The target is an IrrE N-terminal-like domain-containing protein from Alphaproteobacteria, possibly a single domain of it. The site lies near its C-terminal end, where helices and adjoining loops present both hydrophobic and charged side chains to a 64-residue minibinder. All structures and changes in binding described here are computed predictions, unconfirmed by measurement.

Target sequence: MARLSIPQLPPYAAEAIARHQVEAPVKLGAIANDLGVKVVISDLPLAVSGMLVLDKDDRQTWTIKVNRHEHRNRQRFTIAHEIAHYVLHRDVIGNELVDDTFYRSGLSERREYEANALAAEILMPWHLITQLMRNGERDVDKLAEALQVSPAAMNIRLGVLT

Starting binder: NLTEEEARALGEKGYEELKFEYKTNKKIPYEIVDHEIYVLKFKGPDGNSDDYIAVIDLTLRRKR

A model of the two together, with the target as the first chain:
Amino acid sequence: MARLSIPQLPPYAAEAIARHQVEAPVKLGAIANDLGVKVVISDLPLAVSGMLVLDKDDRQTWTIKVNRHEHRNRQRFTIAHEIAHYVLHRDVIGNELVDDTFYRSGLSERREYEANALAAEILMPWHLITQLMRNGERDVDKLAEALQVSPAAMNIRLGVLT
Amino acid sequence: NLTEEEARALGEKGYEELKFEYKTNKKIPYEIVDHEIYVLKFKGPDGNSDDYIAVIDLTLRRKR
Repeated sequence: MARLSIPQLPPYAAEAIARHQVEAPVKLGAIANDLGVKVVISDLPLAVSGMLVLDKDDRQTWTIKVNRHEHRNRQRFTIAHEIAHYVLHRDVIGNELVDDTFYRSGLSERREYEANALAAEILMPWHLITQLMRNGERDVDKLAEALQVSPAAMNIRLGVLT
Repeated sequence: NLTEEEARALGEKGYEELKFEYKTNKKIPYEIVDHEIYVLKFKGPDGNSDDYIAVIDLTLRRKR
């Protein structure tokens, strides 16, 4: 499976993301704005962290809905995850949404893996991690705090096995 | 768990292995021009004691 990286994305997406990865924390709202995607905090079912939906009325505007009841860092990962779906999977999501809830198990799992991988590239770019380390930060929890991600997400990014 | 010193030693060994790989693998289009080894502190799965990991930061230059 080829690893997805920001420079390998279509130019519109690569530019929108990279423009806002200059300093920690990464500003997901600015990325979404440059992509033309709305982000709304909503009351969602307890088990649902977020969703990416096409506006039924105008049929052109994509909205990320994020569960109001999730921790801020979880909300941020969810936003990055749905941005990843917007960039990578719009055509597939549209077809699946038209059929209500159609997902093939193997295809859905691969797409979620890809979305999680790109979300990590968005939120925890290596050049920002390296910049923090060069500036003297040596505590993984402090790296996570600076990037406003969970310690678990930062551990995974750094290759810490659990 | 590793101590800070043990993690650093593993990082140094890992860098030597990377240096060899970049020198010998013709498919790698980059060469190493500088490096740094950062030893980071984290909590293990139980959350009880400090553990350490080395991260190798390479400065690369594309080969012609």

At the outset, the binder's first strand lays Y38, L40 and F42 across target M133, R134, R138, V140, L158 and V160, while its K41 forms backbone hydrogen bonds with target R138 and V140. On the second strand, I53 meets target V160, V55 meets M133, and D57 forms a salt bridge with R134. This binder is the first working design.

## Design 1

With Y38->S, L40->F, K41->F and I53->T, the binder is expected to be far weaker, and no reliable complex emerges. Serine is probably too small to replace the ring against target M133, R134 and R138, and phenylalanine may crowd the space L40 occupies.

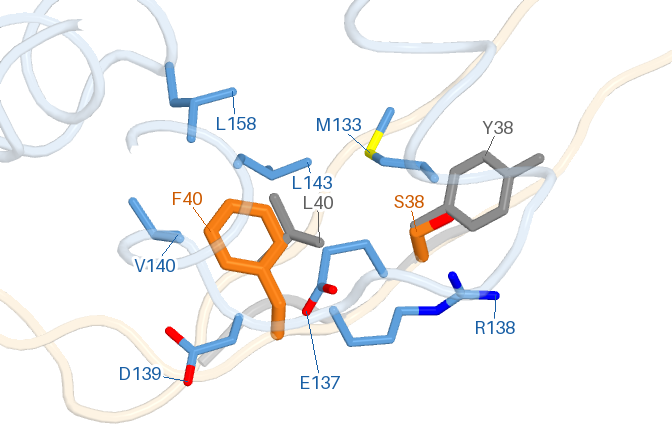
L40->F and Y38->S overlaid on the earlier pose near target M133, R138 and V140, with old side chains gray, new ones orange and target residues blue. In every panel, a dashed line is a polar contact in that particular model; the text goes by what most predictions agree on, which may be fewer bonds.

## Design 2

K41->R and F42->I make binding more likely, by the model. R41 keeps the backbone hydrogen bonds and adds a salt bridge to target D139. I42 covers target V140 and V160 as phenylalanine did, and binder I53 now reaches L158. Either swap could be responsible, and both enter the working design.

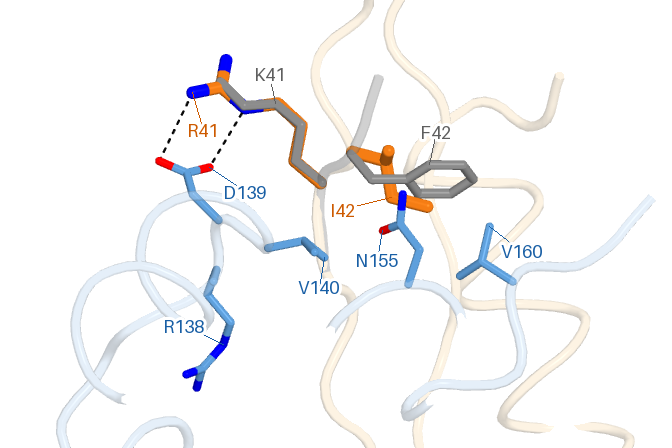
K41->R and F42->I beside target D139, V140 and V160.

## Design 3

L40->Q with R41->W gives a much weaker predicted binder, with no dependable pose. Glutamine brings a polar amide to the hydrophobic patch of target M133, V140 and L158, and tryptophan cannot form the salt bridge to D139.

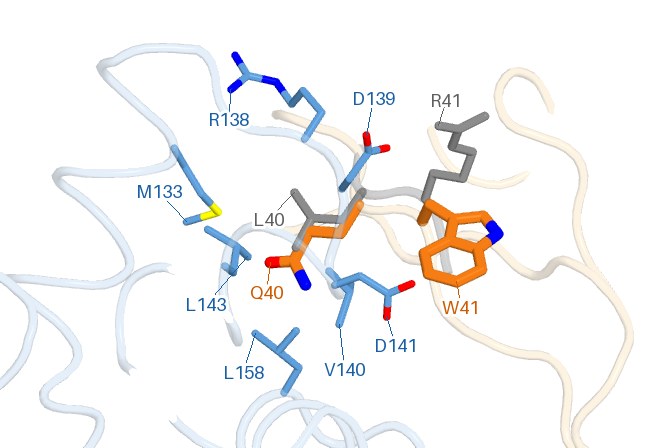
L40->Q and R41->W overlaid on the earlier pose near target M133, D139 and V140.

## Design 4

After Y38->W, L40->Y, R41->W and K43->A, the model finds binding far less likely and cannot place the binder with confidence. K43 only grazed target D139 and D141, so the larger rings at 38 and 40, both closely packed positions, are likelier causes.

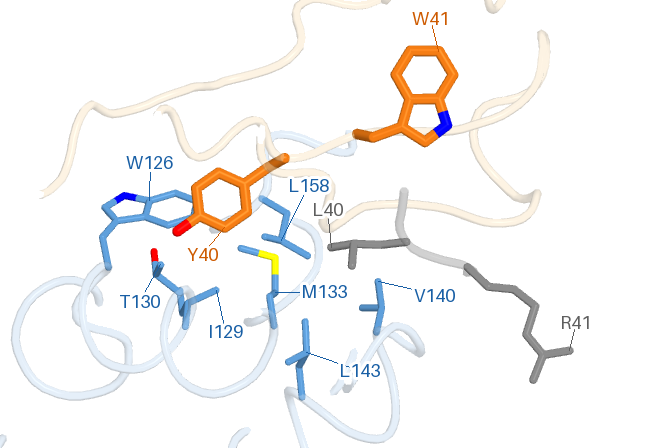
L40->Y and R41->W overlaid on the earlier pose near target M133, V140 and L143.

## Design 5

Y38->V and L40->I are expected to weaken binding greatly, and the pose becomes uncertain. Both new residues are hydrophobic but branch close to the backbone. They may not reach target M133 and R138 as tyrosine and leucine do, suggesting that shape matters here.

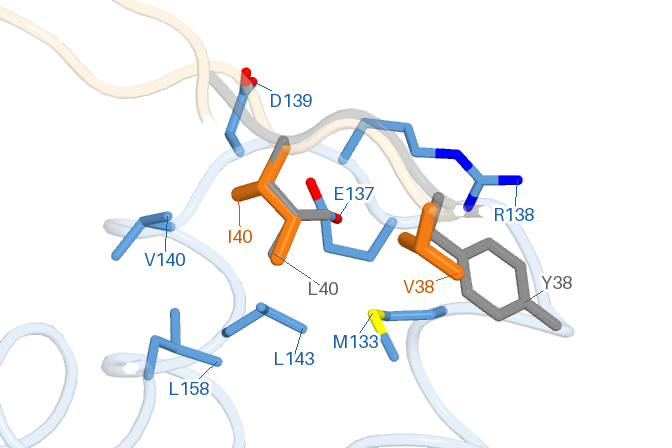
L40->I and Y38->V overlaid on the earlier pose near target M133, R138 and L158.

## Design 6

A binder carrying Y38->R, L40->Q, R41->Y and D57->S is much less likely to bind, by the model, and finds no settled position. Arginine at 38 would bring positive charge beside target R134 and R138. The side chains that paired with target D139 and R134 are also gone, as is the leucine.

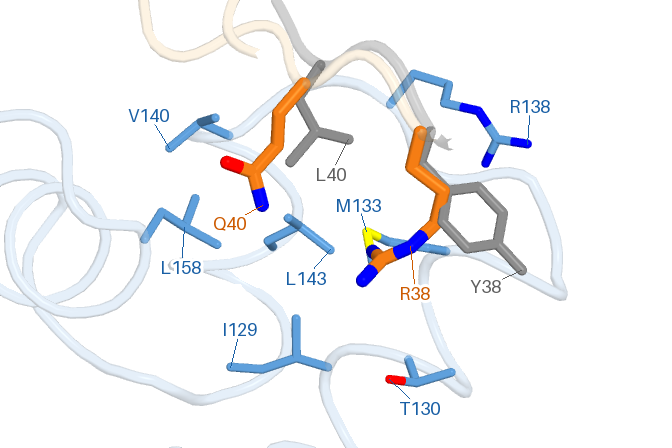
L40->Q and Y38->R overlaid on the earlier pose near target M133, R138 and V140.

## Design 7

R41->E and I53->V yield a far weaker predicted binder with no convincing complex. Glutamate may repel target D139, arginine's former partner, while the shorter valine probably covers less of target L158 and V160.

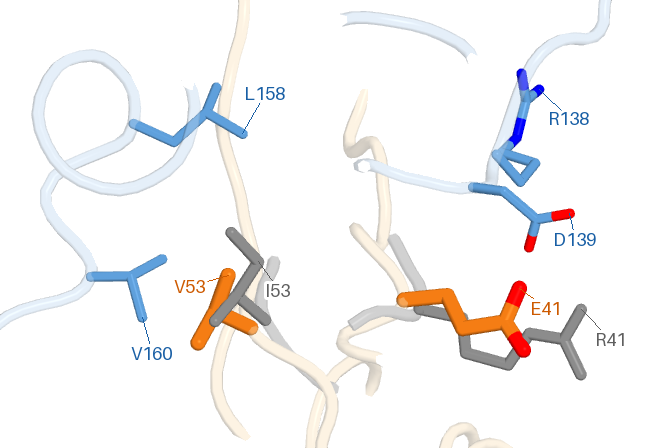
R41->E and I53->V overlaid on the earlier pose near target D139, L158 and V160.

## Design 8

With Y38->M and K43->Q, predicted binding falls steeply and the placement is unreliable. Since K43 has little contact, suspicion rests on position 38. Flexible methionine lacks the flat face that tyrosine presents to target M133, R134 and R138.

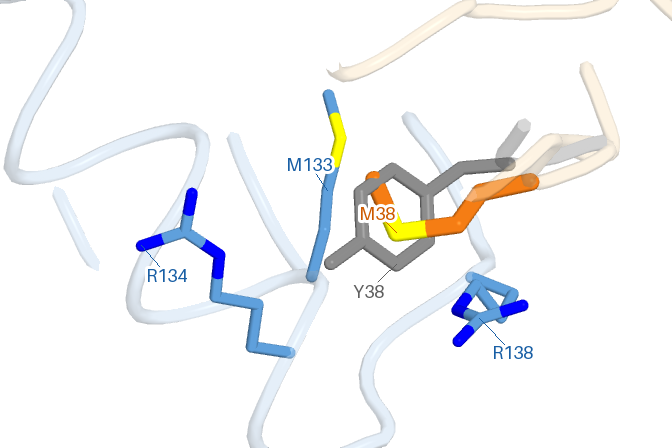
Y38->M beside target M133, R134 and R138.

## Design 9

With Y38->F and G44->A, the design is expected to be a stronger binder. F38 keeps tyrosine's contacts with target M133, R134 and R138, so the hydroxyl appears dispensable, and binder E36 gains a salt bridge to R134. Loop position 44 has no lasting target contact before or after, though alanine might stiffen the loop. The two effects cannot be separated, and both swaps join the working design.

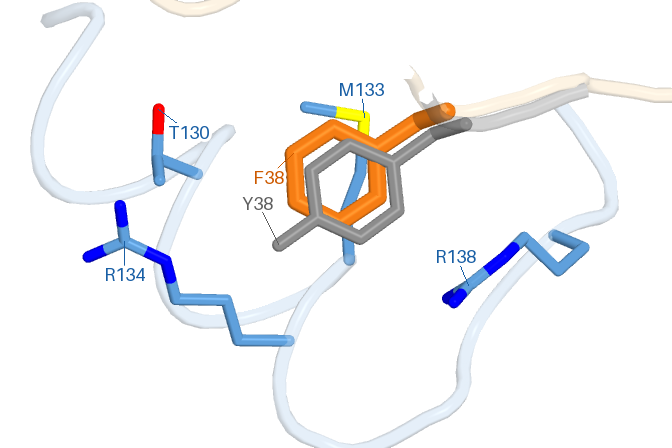
Y38->F beside target T130, M133, R134 and R138.

## Design 10

F38->I and V39->A leave the binder far less likely to bind, by the model, and without a clear pose. V39 only brushed target R138, so the loss of the ring at 38 is the more plausible cause, although alanine may also destabilize the strand.

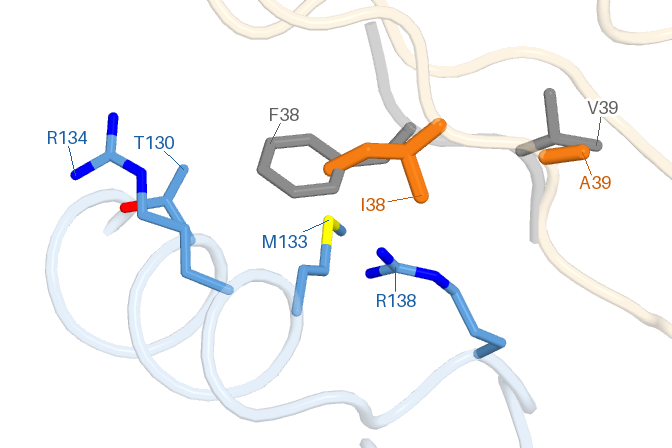
F38->I and V39->A beside target M133, R134 and R138.

## Design 11

L40->I, R41->D, I42->Q and D57->E produce a much weaker expected binder that the model cannot reliably dock. Isoleucine reshapes a contact that by now includes target L143, aspartate faces the like charge of D139, and glutamine puts a polar group against V140 and V160. The swap at 57 preserves the charge that paired with R134.

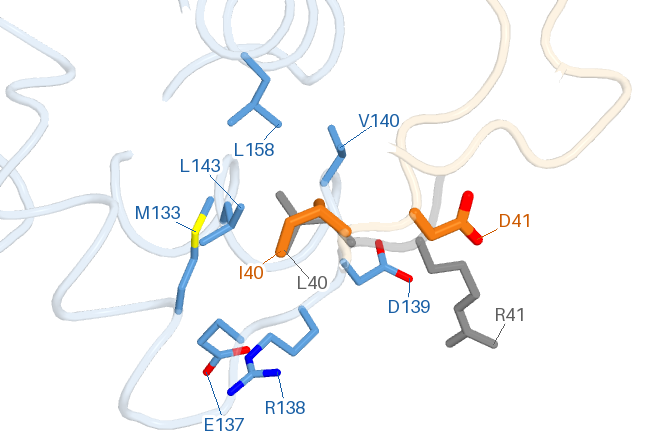
L40->I and R41->D beside target D139, V140 and L143.

## Design 12

F38->G with L40->E makes binding much less likely in the model, leaving no credible arrangement. Glycine removes the ring from target M133, and glutamate would probably have to bury a charge among V140, L143 and L158.

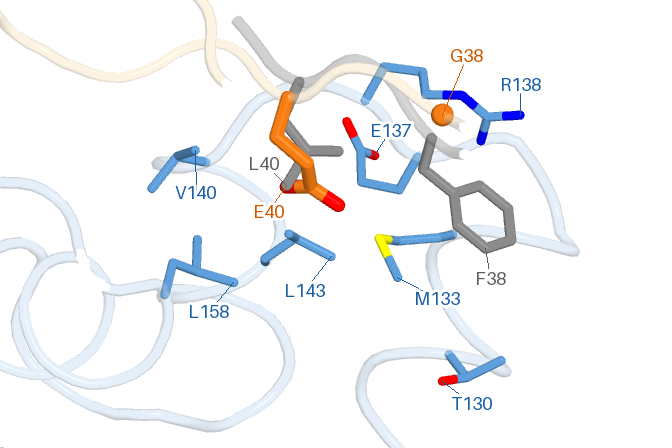
L40->E and F38->G overlaid on the earlier pose near target M133, V140 and L158.

## Design 13

K13->E, R41->K, I53->F and D57->V give a stronger predicted binder. F53 adds target V140 to the L158 and V160 that isoleucine touched. V57 gives up the salt bridge to target R134 and rests against T130, while binder E36 now also packs against R134. K41 keeps the backbone hydrogen bonds but loses the bridge to D139, and L40 slips away from L143. Helix position 13 stays clear of the target.

Better nonpolar packing seems to outweigh the lost charge pairs. All four swaps pass into the working design.

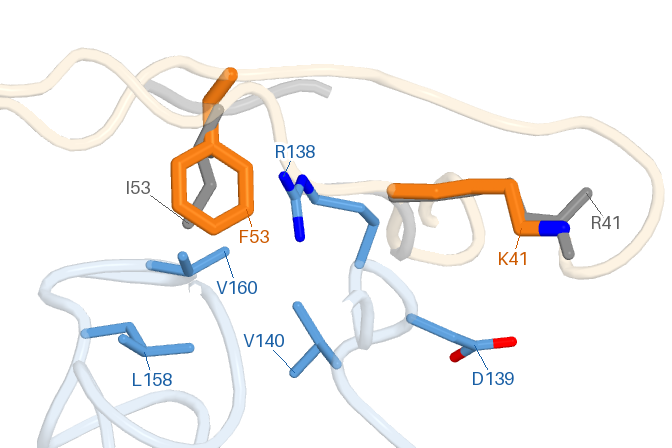
R41->K and I53->F beside target D139, V140, L158 and V160.

## Design 14

D51->T and R64->Q leave the binder about as likely to bind, by the model. Neither position touches the target consistently, before or after, and a new contact between binder K41 and target D139 brings no evident benefit. Neither swap is kept.

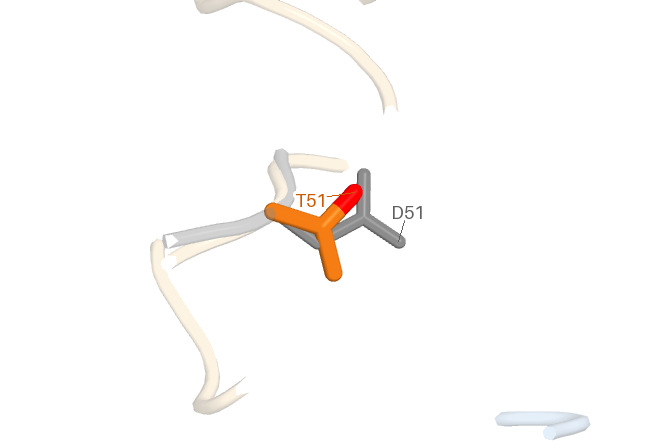
D51->T, with no target residue close enough to be drawn.

## Design 15

Reverting with F53->I and V57->D is expected to give a far weaker binder. I53 loses target V140 and only skims L158 and V160. D57 regains its salt bridge to R134, but the contact with T130 and binder E36's packing on R134 disappear. This supports F53 and V57 as a pair, without dividing the credit. The working design stands.

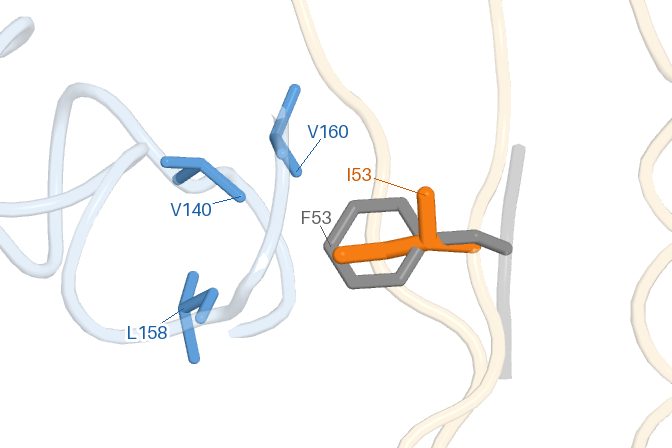
F53->I beside target V140, L158 and V160.

## Design 16

L40->G, K43->V, F53->K and V55->S sharply lower the predicted likelihood of binding, and no firm pose remains. Glycine and serine withdraw hydrophobic cover from target M133, and lysine brings charge to V140, L158 and V160. K43, which scarcely reached D141, probably matters less.

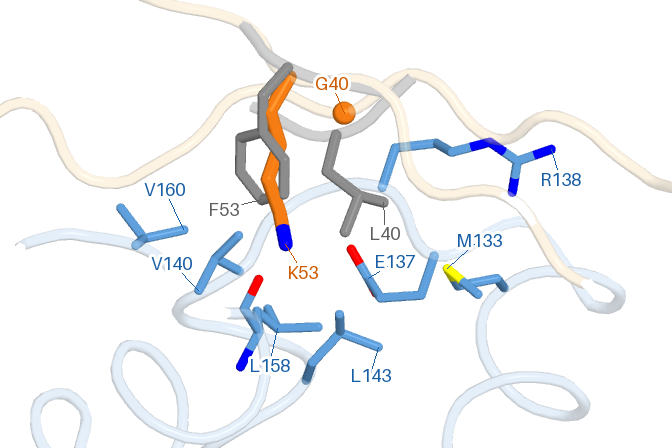
L40->G and F53->K overlaid on the earlier pose near target M133, V140, L158 and V160.

## The final binder and its target

Design 13 is the best overall, with a confidently modelled interface, and is expected to be a far stronger binder than the start. It carries K13->E, Y38->F, F42->I, G44->A, I53->F and D57->V.

Final sequence: NLTEEEARALGEEGYEELKFEYKTNKKIPYEIVDHEIFVLKIKAPDGNSDDYFAVIVLTLRRKR

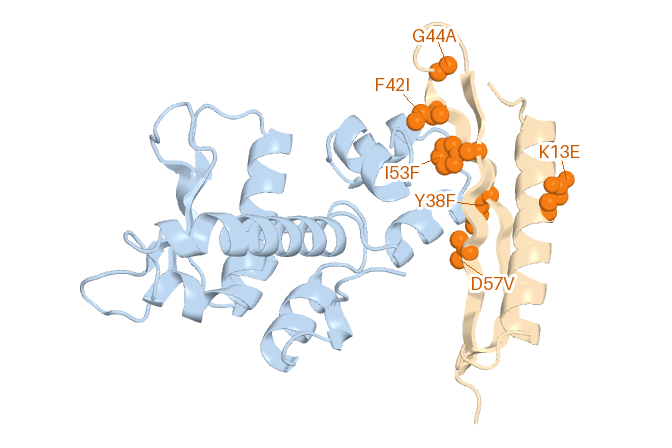
The final complex, with the target pale blue, the binder pale orange and side chains that differ from the start as orange spheres.

The predictions favor two strands that cover the target's hydrophobic patch, with binder position 41 hydrogen-bonded through its backbone to target R138 and V140. Position 38 suits phenylalanine or tyrosine against M133, R134 and R138, and position 40 suits leucine against M133, V140 and L158. Every other residue tried at either position accompanies a large predicted loss, though always alongside other swaps.

Lysine or arginine fits at 41, near target D139, and a hydrophobic residue such as isoleucine at 42, over V140 and V160. On the second strand, the model prefers F53 over V140, L158 and V160 together with V57 against T130, while V55 covers M133. Binder E36 supplies a salt bridge to R134.

The predictions argue against polar or charged groups on the hydrophobic patch, small or beta-branched residues at 38 and 40, acidic or aromatic residues at 41, and giving up the packing at 53 and 57 to recover a salt bridge.